User: The target is a KTSC domain-containing protein from Haladaptatus pallidirubidus: MPNQQPISALESTPDEIRVNLGEWVRVQSSNIHRVSYSKFDQVLAIEFHGGREYWYRGVPESIWEGLLAASSKGGYHHQNIKWDFPYVQVRGP

The starting binder is a nanobody: QVQLVESGGALVQPGGSLRLSCAASGFISRGALIRWYRQAPGKEREWVAGMNLDDGETSYEDSVKGRFTISRDDARNTVYLQMNSLKPEDTAVYYCNVYDWGQYWGQGTQVTVSS

Predicted starting complex, target first:
């Protein structure tokens, strides 16, 4: 049998006890429902319509502020967040 | 800490194909980004492709879409870049990168596309 484990099986998802997210902000977007941020932990949380929720880690406050200011939240997410920061899905199907 | 070793770079003719490998050792978190970059002589290193390890979603730089495919083999702890329809413009040193709690880079593997 191989001694290696799947990469995705090697770490548990960060839980809410370890990260104290700020207040959730509802946004106007076809894809994104609400967002939240922890400055201390540098974690950005995004809940999409339909209930899927993702946490992005190592996210500087400037990215959080840019997301709030962006005219297209989904466009900003794709261009500046999704492929620039590690993420896990913490809720949803 | 993670160590990455790329392999598979070679000299090929235009229109040819190569598969690059990035063998990883050490612990990599669920949700880490696996990325391929390339650097041509005299140019800055540019992003080529990425994969998130939590859901397996991928993305590609526009000039390689439809020609390059990033994939993984969890049993071998290895990530691949399948490169098809190679052009002279694809000539570069290709680097594997893991963004987890920190960033880790391989040593690079040379791809040369020349008649």
């Amino acid at each position: 049998m191989p001694n290696q484990q799947p990469i995705s099986a090697l770490e548990s998802t960060p839980d809410e006890i370890r990260v104290n997210l700020g207040e959730w902000v509802r946004v106007q977007s076809s894809n994104i429902h609400r967002v939240s941020y922890s400055k201390f932990d540098q974690v950005l949380a995004i809940e999409f319509h339909g209930g899927r929720e993702y946490w992005y880690r190592g996210v500087p406050e400037s990215i959080w502020e840019g997301l709030l200011a962006a005219s297209s939240k989904g466009g900003y997410h794709h261009q500046n967040i999704k492929w620039d920061f590690p993420y896990v899905q913490v809720r949803g199907p | 800490q993670v160590q990455l070793v790329e392999s598979g770079g070679a000299l090929v003719q235009p229109g040819g194909s190569l598969r690059l490998s990035c063998a990883a050792s050490g612990f990599i978190s669920r949700g880490a980004l696996i990325r391929w970059y390339r650097q041509a002589p005299g140019k800055e290193r540019e992003w080529v492709a990425g994969m998130n390890l939590d859901d397996g979603e991928t993305s590609y730089e526009d000039s390689v879409k439809g020609r390059f495919t990033i994939s993984r083999d969890d049993a071998r702890n290895t990530v691949y870049l399948q490169m098809n329809s190679l052009k002279p413009e694809d000539t570069a040193v290709y680097y594997c990168n893991v963004y987890d709690w920190g960033q880790y880079w391989g040593q690079g593997t040379q791809v040369t596309v020349s008649s």

Where does it sit?

Advisor: Mainly on the target's loop from Lys82 to Pro86 and the following strand, Tyr87 to Gln89, with the binder's CDR3 reaching target Arg57. Numbering is sequential along each chain, not an antibody scheme. Every structure here, and every gain, loss or unchanged result, is computed rather than measured.

User: With that as the template, what about changing arginine 35 to lysine and tryptophan 101 to tyrosine?

Advisor: Binder Arg35, in CDR1, grazes target Trp83 and Asp84; Trp101, in CDR3, rests against target Arg57. The predicted effect is positive, and this candidate becomes the template. The lysine hydrogen-bonds to target Trp83's backbone, while the tyrosine keeps the packing. The added bond may help, but neither change is tested alone.

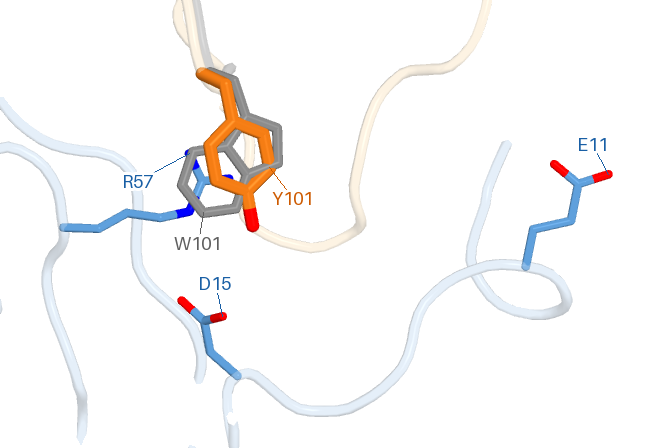
Tryptophan 101 to tyrosine, with the old side chain gray, the new orange, and target Glu11, Asp15 and Arg57 blue. In every panel, a dashed line is a polar contact in that particular model; a bond that most other predictions lack is treated as absent in the text.

User: Glutamate 57 to serine, with aspartate 100 to asparagine?

Advisor: The CDR2 glutamate forms a salt bridge with target Lys82 and touches Trp83; the CDR3 aspartate pairs with target Arg57. The predicted effect is neutral, so the template stays. Serine still touches Trp83, and asparagine makes a backbone hydrogen bond to Arg57, perhaps offsetting the lost bridges.

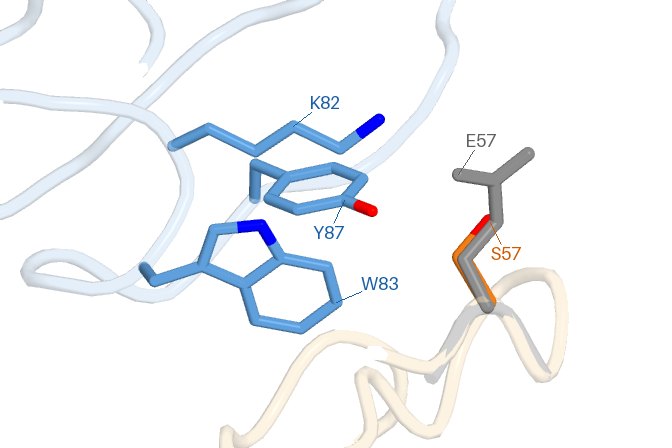
Glutamate 57 to serine, beside target Lys82, Trp83 and Tyr87.

User: Asparagine 52 to serine?

Advisor: This CDR2 asparagine lies against target Tyr87 and hydrogen-bonds to its backbone. The modelled interaction holds level, and the change is dropped. Serine touches target Trp83 and Tyr87 and hydrogen-bonds to the latter, apparently an even trade.

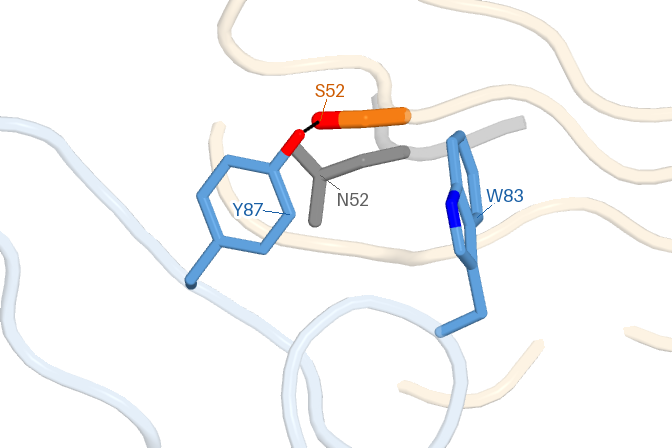
Asparagine 52 to serine, near target Trp83 and Tyr87.

User: What about arginine 30 to methionine plus serine 59 to phenylalanine?

Advisor: The CDR1 arginine brushes target Ser8, Ser12, Val88 and Gln89; the CDR2 serine meets target Trp83. The modelled interaction gets much weaker, and both changes are discarded. No reliable placement emerges. Phenylalanine might crowd Trp83, though either change could be responsible.

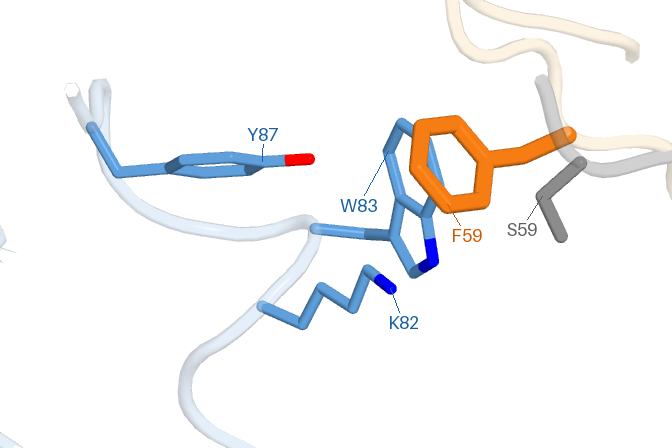
Serine 59 to phenylalanine, with target Lys82, Trp83 and Tyr87.

User: And arginine 30 to lysine?

Advisor: The arginine has those same glancing contacts. The predicted effect is neutral, leaving the template alone. Lysine settles against target Val88 and preserves a long, positive side chain, which may explain the tolerance.

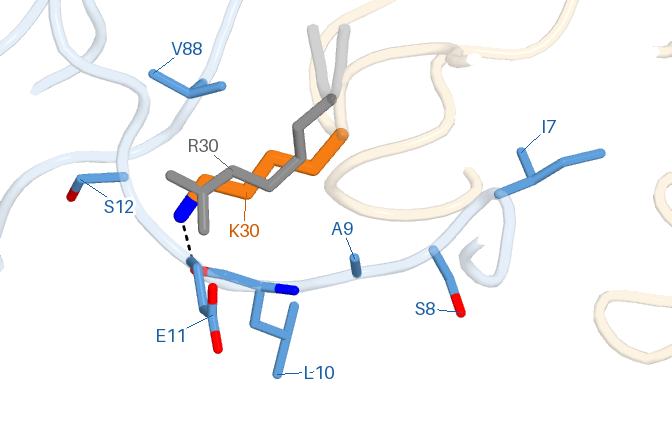
Arginine 30 to lysine, near target Ser8, Ser12 and Val88.

User: Glycine 56 to methionine, with aspartate 100 to asparagine?

Advisor: The CDR2 glycine has no lasting contact, and the aspartate bridges to target Arg57. The modelled interaction gets stronger, so both changes enter the template. Asparagine hydrogen-bonds to Arg57 through backbone and side chain, while methionine finds no steady partner. The same asparagine appears in an earlier neutral pair, so the credit remains unclear.

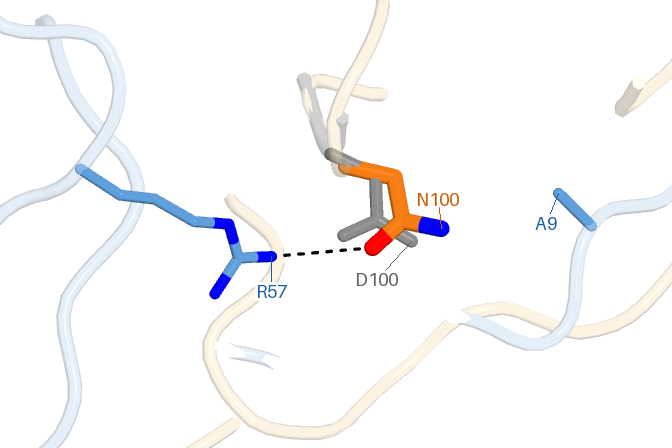
Aspartate 100 to asparagine, beside target Ala9 and Arg57.

User: Aspartate 54 to leucine?

Advisor: This CDR2 aspartate touches target Val88 and hydrogen-bonds to Gln89's backbone. The predicted effect is strongly negative, and aspartate stays. The candidate cannot be placed with confidence, plausibly because leucine's hydrocarbon side chain cannot make that bond.

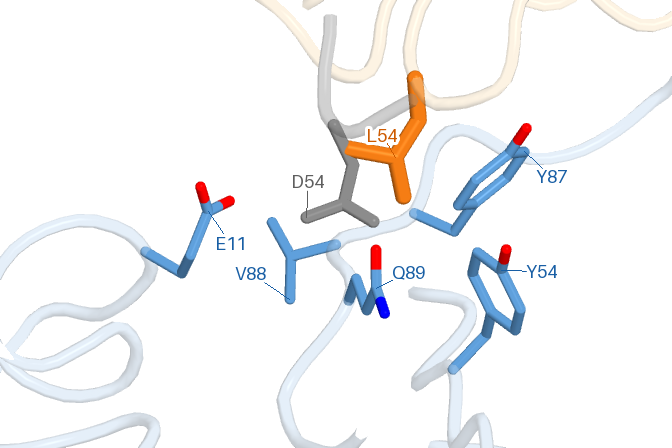
Aspartate 54 to leucine, with target Tyr87, Val88 and Gln89.

User: How about aspartate 55 to glycine?

Advisor: Also in CDR2, it leans on and hydrogen-bonds to target Tyr87. A much weaker modelled interaction rules this candidate out. Its pose is uncertain; glycine removes the side chain and may loosen the loop.

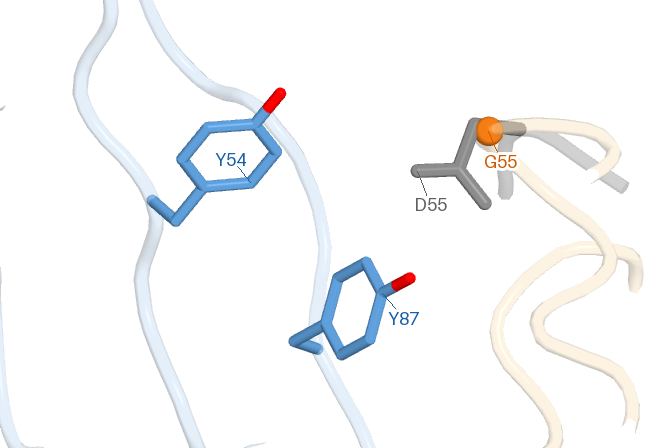
Aspartate 55 to glycine, near target Tyr54 and Tyr87.

User: Aspartate 54 to serine together with aspartate 55 to tyrosine?

Advisor: These aspartates hold the target strand from Tyr87 to Gln89. The predicted effect is sharply negative, so both remain. No dependable arrangement appears, perhaps because a bulky ring and lost charges disrupt their polar contacts.

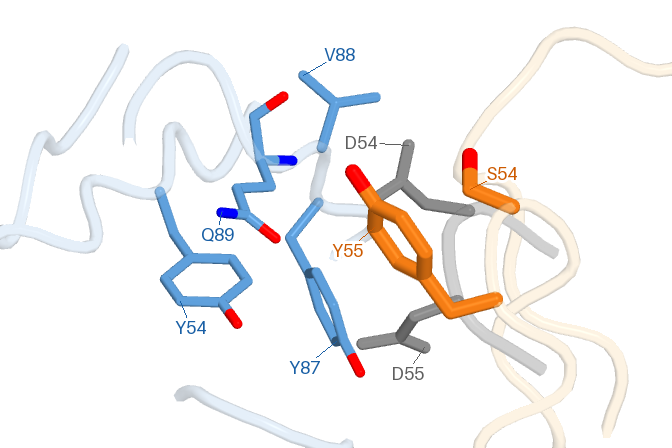
Aspartate 54 to serine and aspartate 55 to tyrosine, along target Tyr87, Val88 and Gln89.

User: Serine 29 to alanine and glycine 31 to glutamate?

Advisor: In CDR1, the serine hydrogen-bonds to target Arg57, and the glycine pairs backbone to backbone with target Tyr87. The modelled interaction gets far weaker, and the template stands. The complex is unresolved. Alanine lacks the hydroxyl, and glutamate may obstruct the close backbone approach.

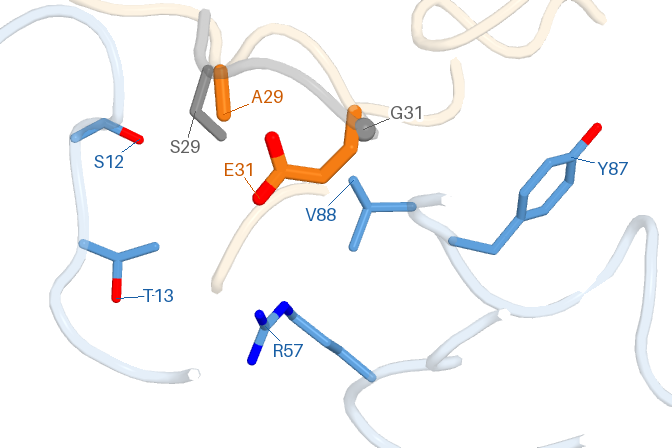
Serine 29 to alanine and glycine 31 to glutamate, near target Arg57 and Tyr87.

User: What about asparagine 52 to histidine?

Advisor: The asparagine still touches target Tyr87 and bonds to its backbone. The predicted effect is strongly positive, making this the template. Histidine lies against target Trp83 and Tyr87 and hydrogen-bonds to Lys82's backbone. Binder Leu33 gains target Pro86, while binder Tyr99 loses target Asp84. A compact polar ring probably suits this spot by combining aromatic packing with hydrogen bonding.

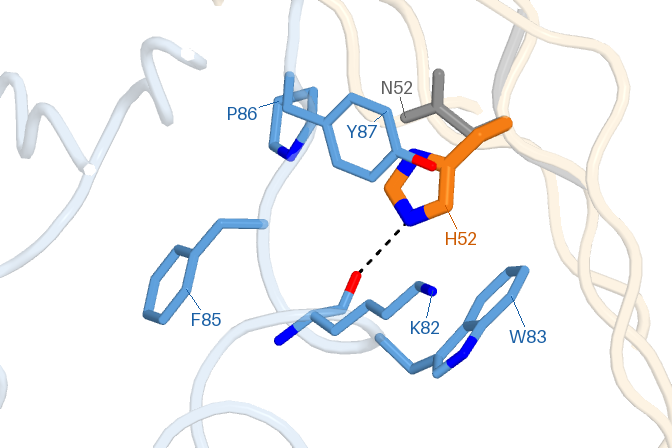
Asparagine 52 to histidine, among target Lys82, Trp83 and Tyr87.

User: Histidine 52 to phenylalanine, with tyrosine 99 to tryptophan?

Advisor: The histidine has the contacts just described; the CDR3 tyrosine covers target Phe85 and Pro86. The modelled interaction gets much weaker, and neither change is kept. No trustworthy pose results. Phenylalanine cannot make histidine's hydrogen bond, and tryptophan may be too large.

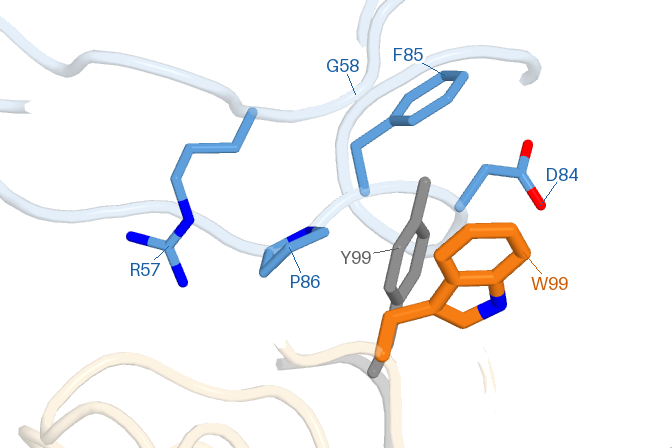
Tyrosine 99 to tryptophan, beside target Asp84, Phe85 and Pro86.

User: Threonine 58 to valine?

Advisor: This CDR2 threonine only skims target Trp83. With a neutral predicted effect, the template is unchanged. Binder Tyr99 regains target Asp84, but valine stays just as peripheral, probably why it matters little.

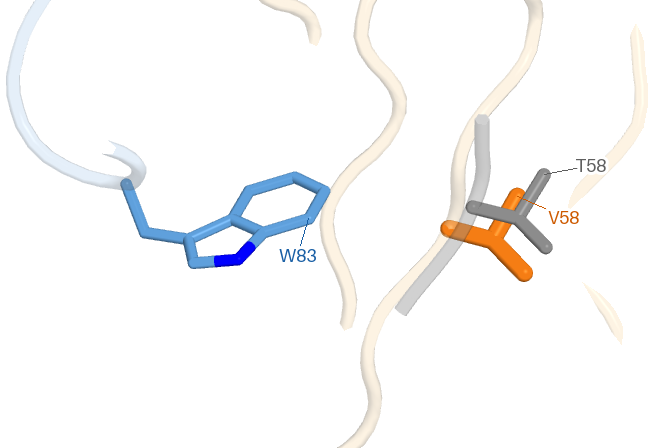
Threonine 58 to valine, near target Trp83.

User: And tyrosine 101 to histidine?

Advisor: The CDR3 tyrosine rests on target Asp15 and Arg57. The modelled interaction is about the same, so tyrosine stays. Histidine keeps both contacts, suggesting either ring serves.

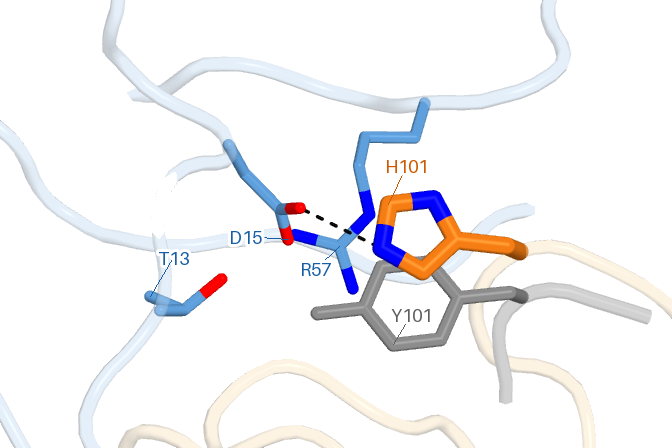
Tyrosine 101 to histidine, with target Thr13, Asp15 and Arg57.

User: Histidine 52 to tyrosine plus aspartate 54 to serine?

Advisor: The histidine engages target Lys82, Trp83 and Tyr87; the aspartate, target Tyr87, Val88 and Gln89. The predicted effect is negative, and the candidate is set aside. Serine preserves the aspartate's contacts. Tyrosine packs more widely and bonds to the backbones of target Trp83 and Phe85 instead of Lys82, while binder Arg30 loses target Val88. These contacts do not clearly explain the decline.

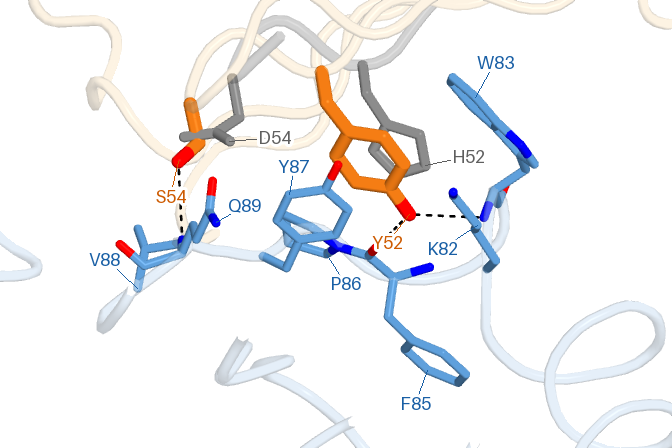
Histidine 52 to tyrosine and aspartate 54 to serine, near target Trp83, Phe85, Tyr87 and Gln89.

User: Aspartate 54 to leucine on the current template?

Advisor: The aspartate touches target Tyr87 and Val88 and bonds to Gln89's backbone. Again the modelled interaction gets far weaker, and leucine is rejected. It touches all three but makes no hydrogen bond, and binder Arg30 loses target Val88. Packing apparently cannot replace the polar contact.

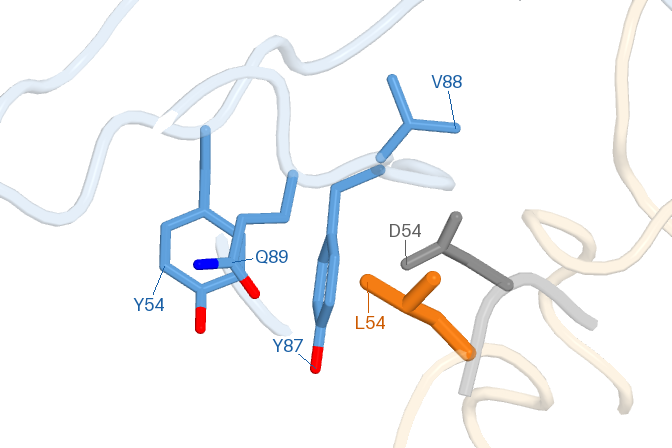
Aspartate 54 to leucine, beside target Tyr87, Val88 and Gln89.

User: Histidine 52 to phenylalanine, with tyrosine 101 to asparagine?

Advisor: The histidine meets target Trp83, Tyr87 and Lys82's backbone; the tyrosine, target Asp15 and Arg57. The predicted effect is strongly negative, so the template holds. The binder's placement is unreliable. Both candidates with this phenylalanine fare badly, which casts suspicion on it without isolating it.

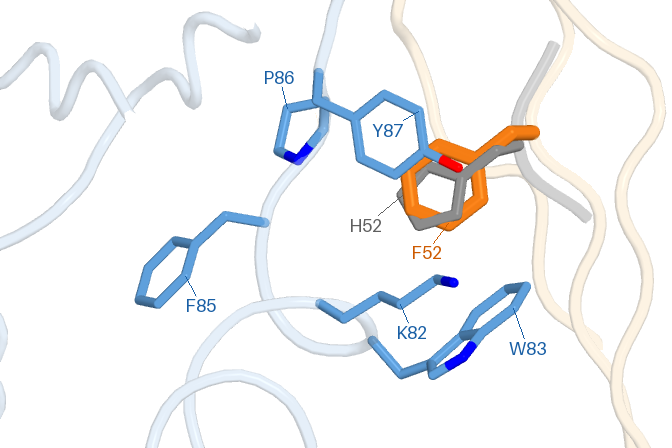
Histidine 52 to phenylalanine, among target Lys82, Trp83 and Tyr87.

User: Phenylalanine 27 to methionine and asparagine 100 to phenylalanine?

Advisor: Binder Phe27, in CDR1, touches target Ser8, while binder Asn100 now only grazes target Arg57 and Pro86. The predicted effect is neutral, and neither change is adopted. The pose shifts, with methionine brushing target Glu11 and the new phenylalanine as loosely engaged as the asparagine. Both positions seem peripheral here.

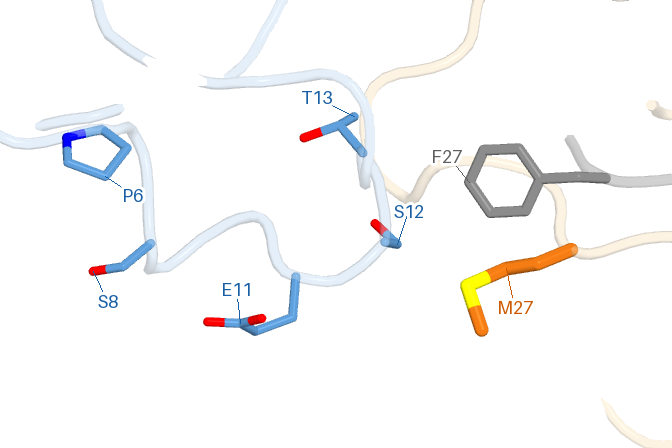
Phenylalanine 27 to methionine, near target Ser8 and Glu11.

User: Which design comes out best?

Advisor: The current template: QVQLVESGGALVQPGGSLRLSCAASGFISRGALIKWYRQAPGKEREWVAGMHLDDMETSYEDSVKGRFTISRDDARNTVYLQMNSLKPEDTAVYYCNVYNYGQYWGQGTQVTVSS

It carries arginine 35 to lysine, asparagine 52 to histidine, glycine 56 to methionine, aspartate 100 to asparagine and tryptophan 101 to tyrosine. Its modelled interaction is far stronger than the starting design's, and its interface is confidently predicted.

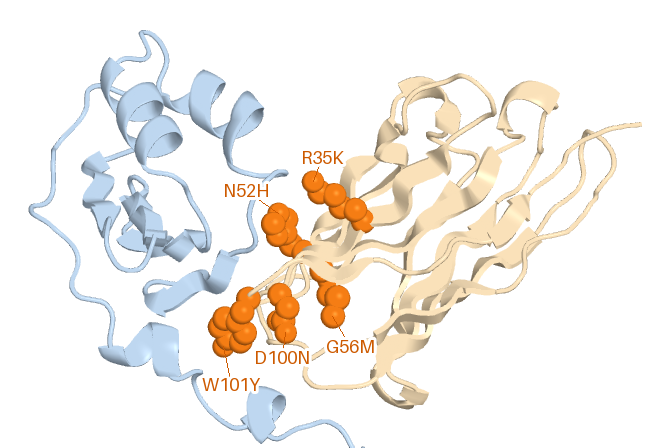
The final complex, with the target pale blue, the binder pale orange and changed side chains as orange spheres.

User: What does this target want from a binder?

Advisor: The predictions favor hydrogen bonds to its exposed backbone, combined with packing around its Trp83 and Tyr87. On the binder, the clearest preferences are histidine's small polar ring at 52 and aspartates at 54 and 55. The favored design also has Gly31 and Lys35 bonding to target backbone, and Leu33 and Tyr99 offering hydrophobic surface to target Phe85 and Pro86. Binder positions 27, 30, 57, 58, 100 and 101 tolerate some variation.

The predictions argue against leucine at 54 and glycine at 55. Less certainly, since these come only in pairs, they discourage phenylalanine or tyrosine at 52, serine at 54, alanine at 29, and added bulk at 31, 55, 59 or 99.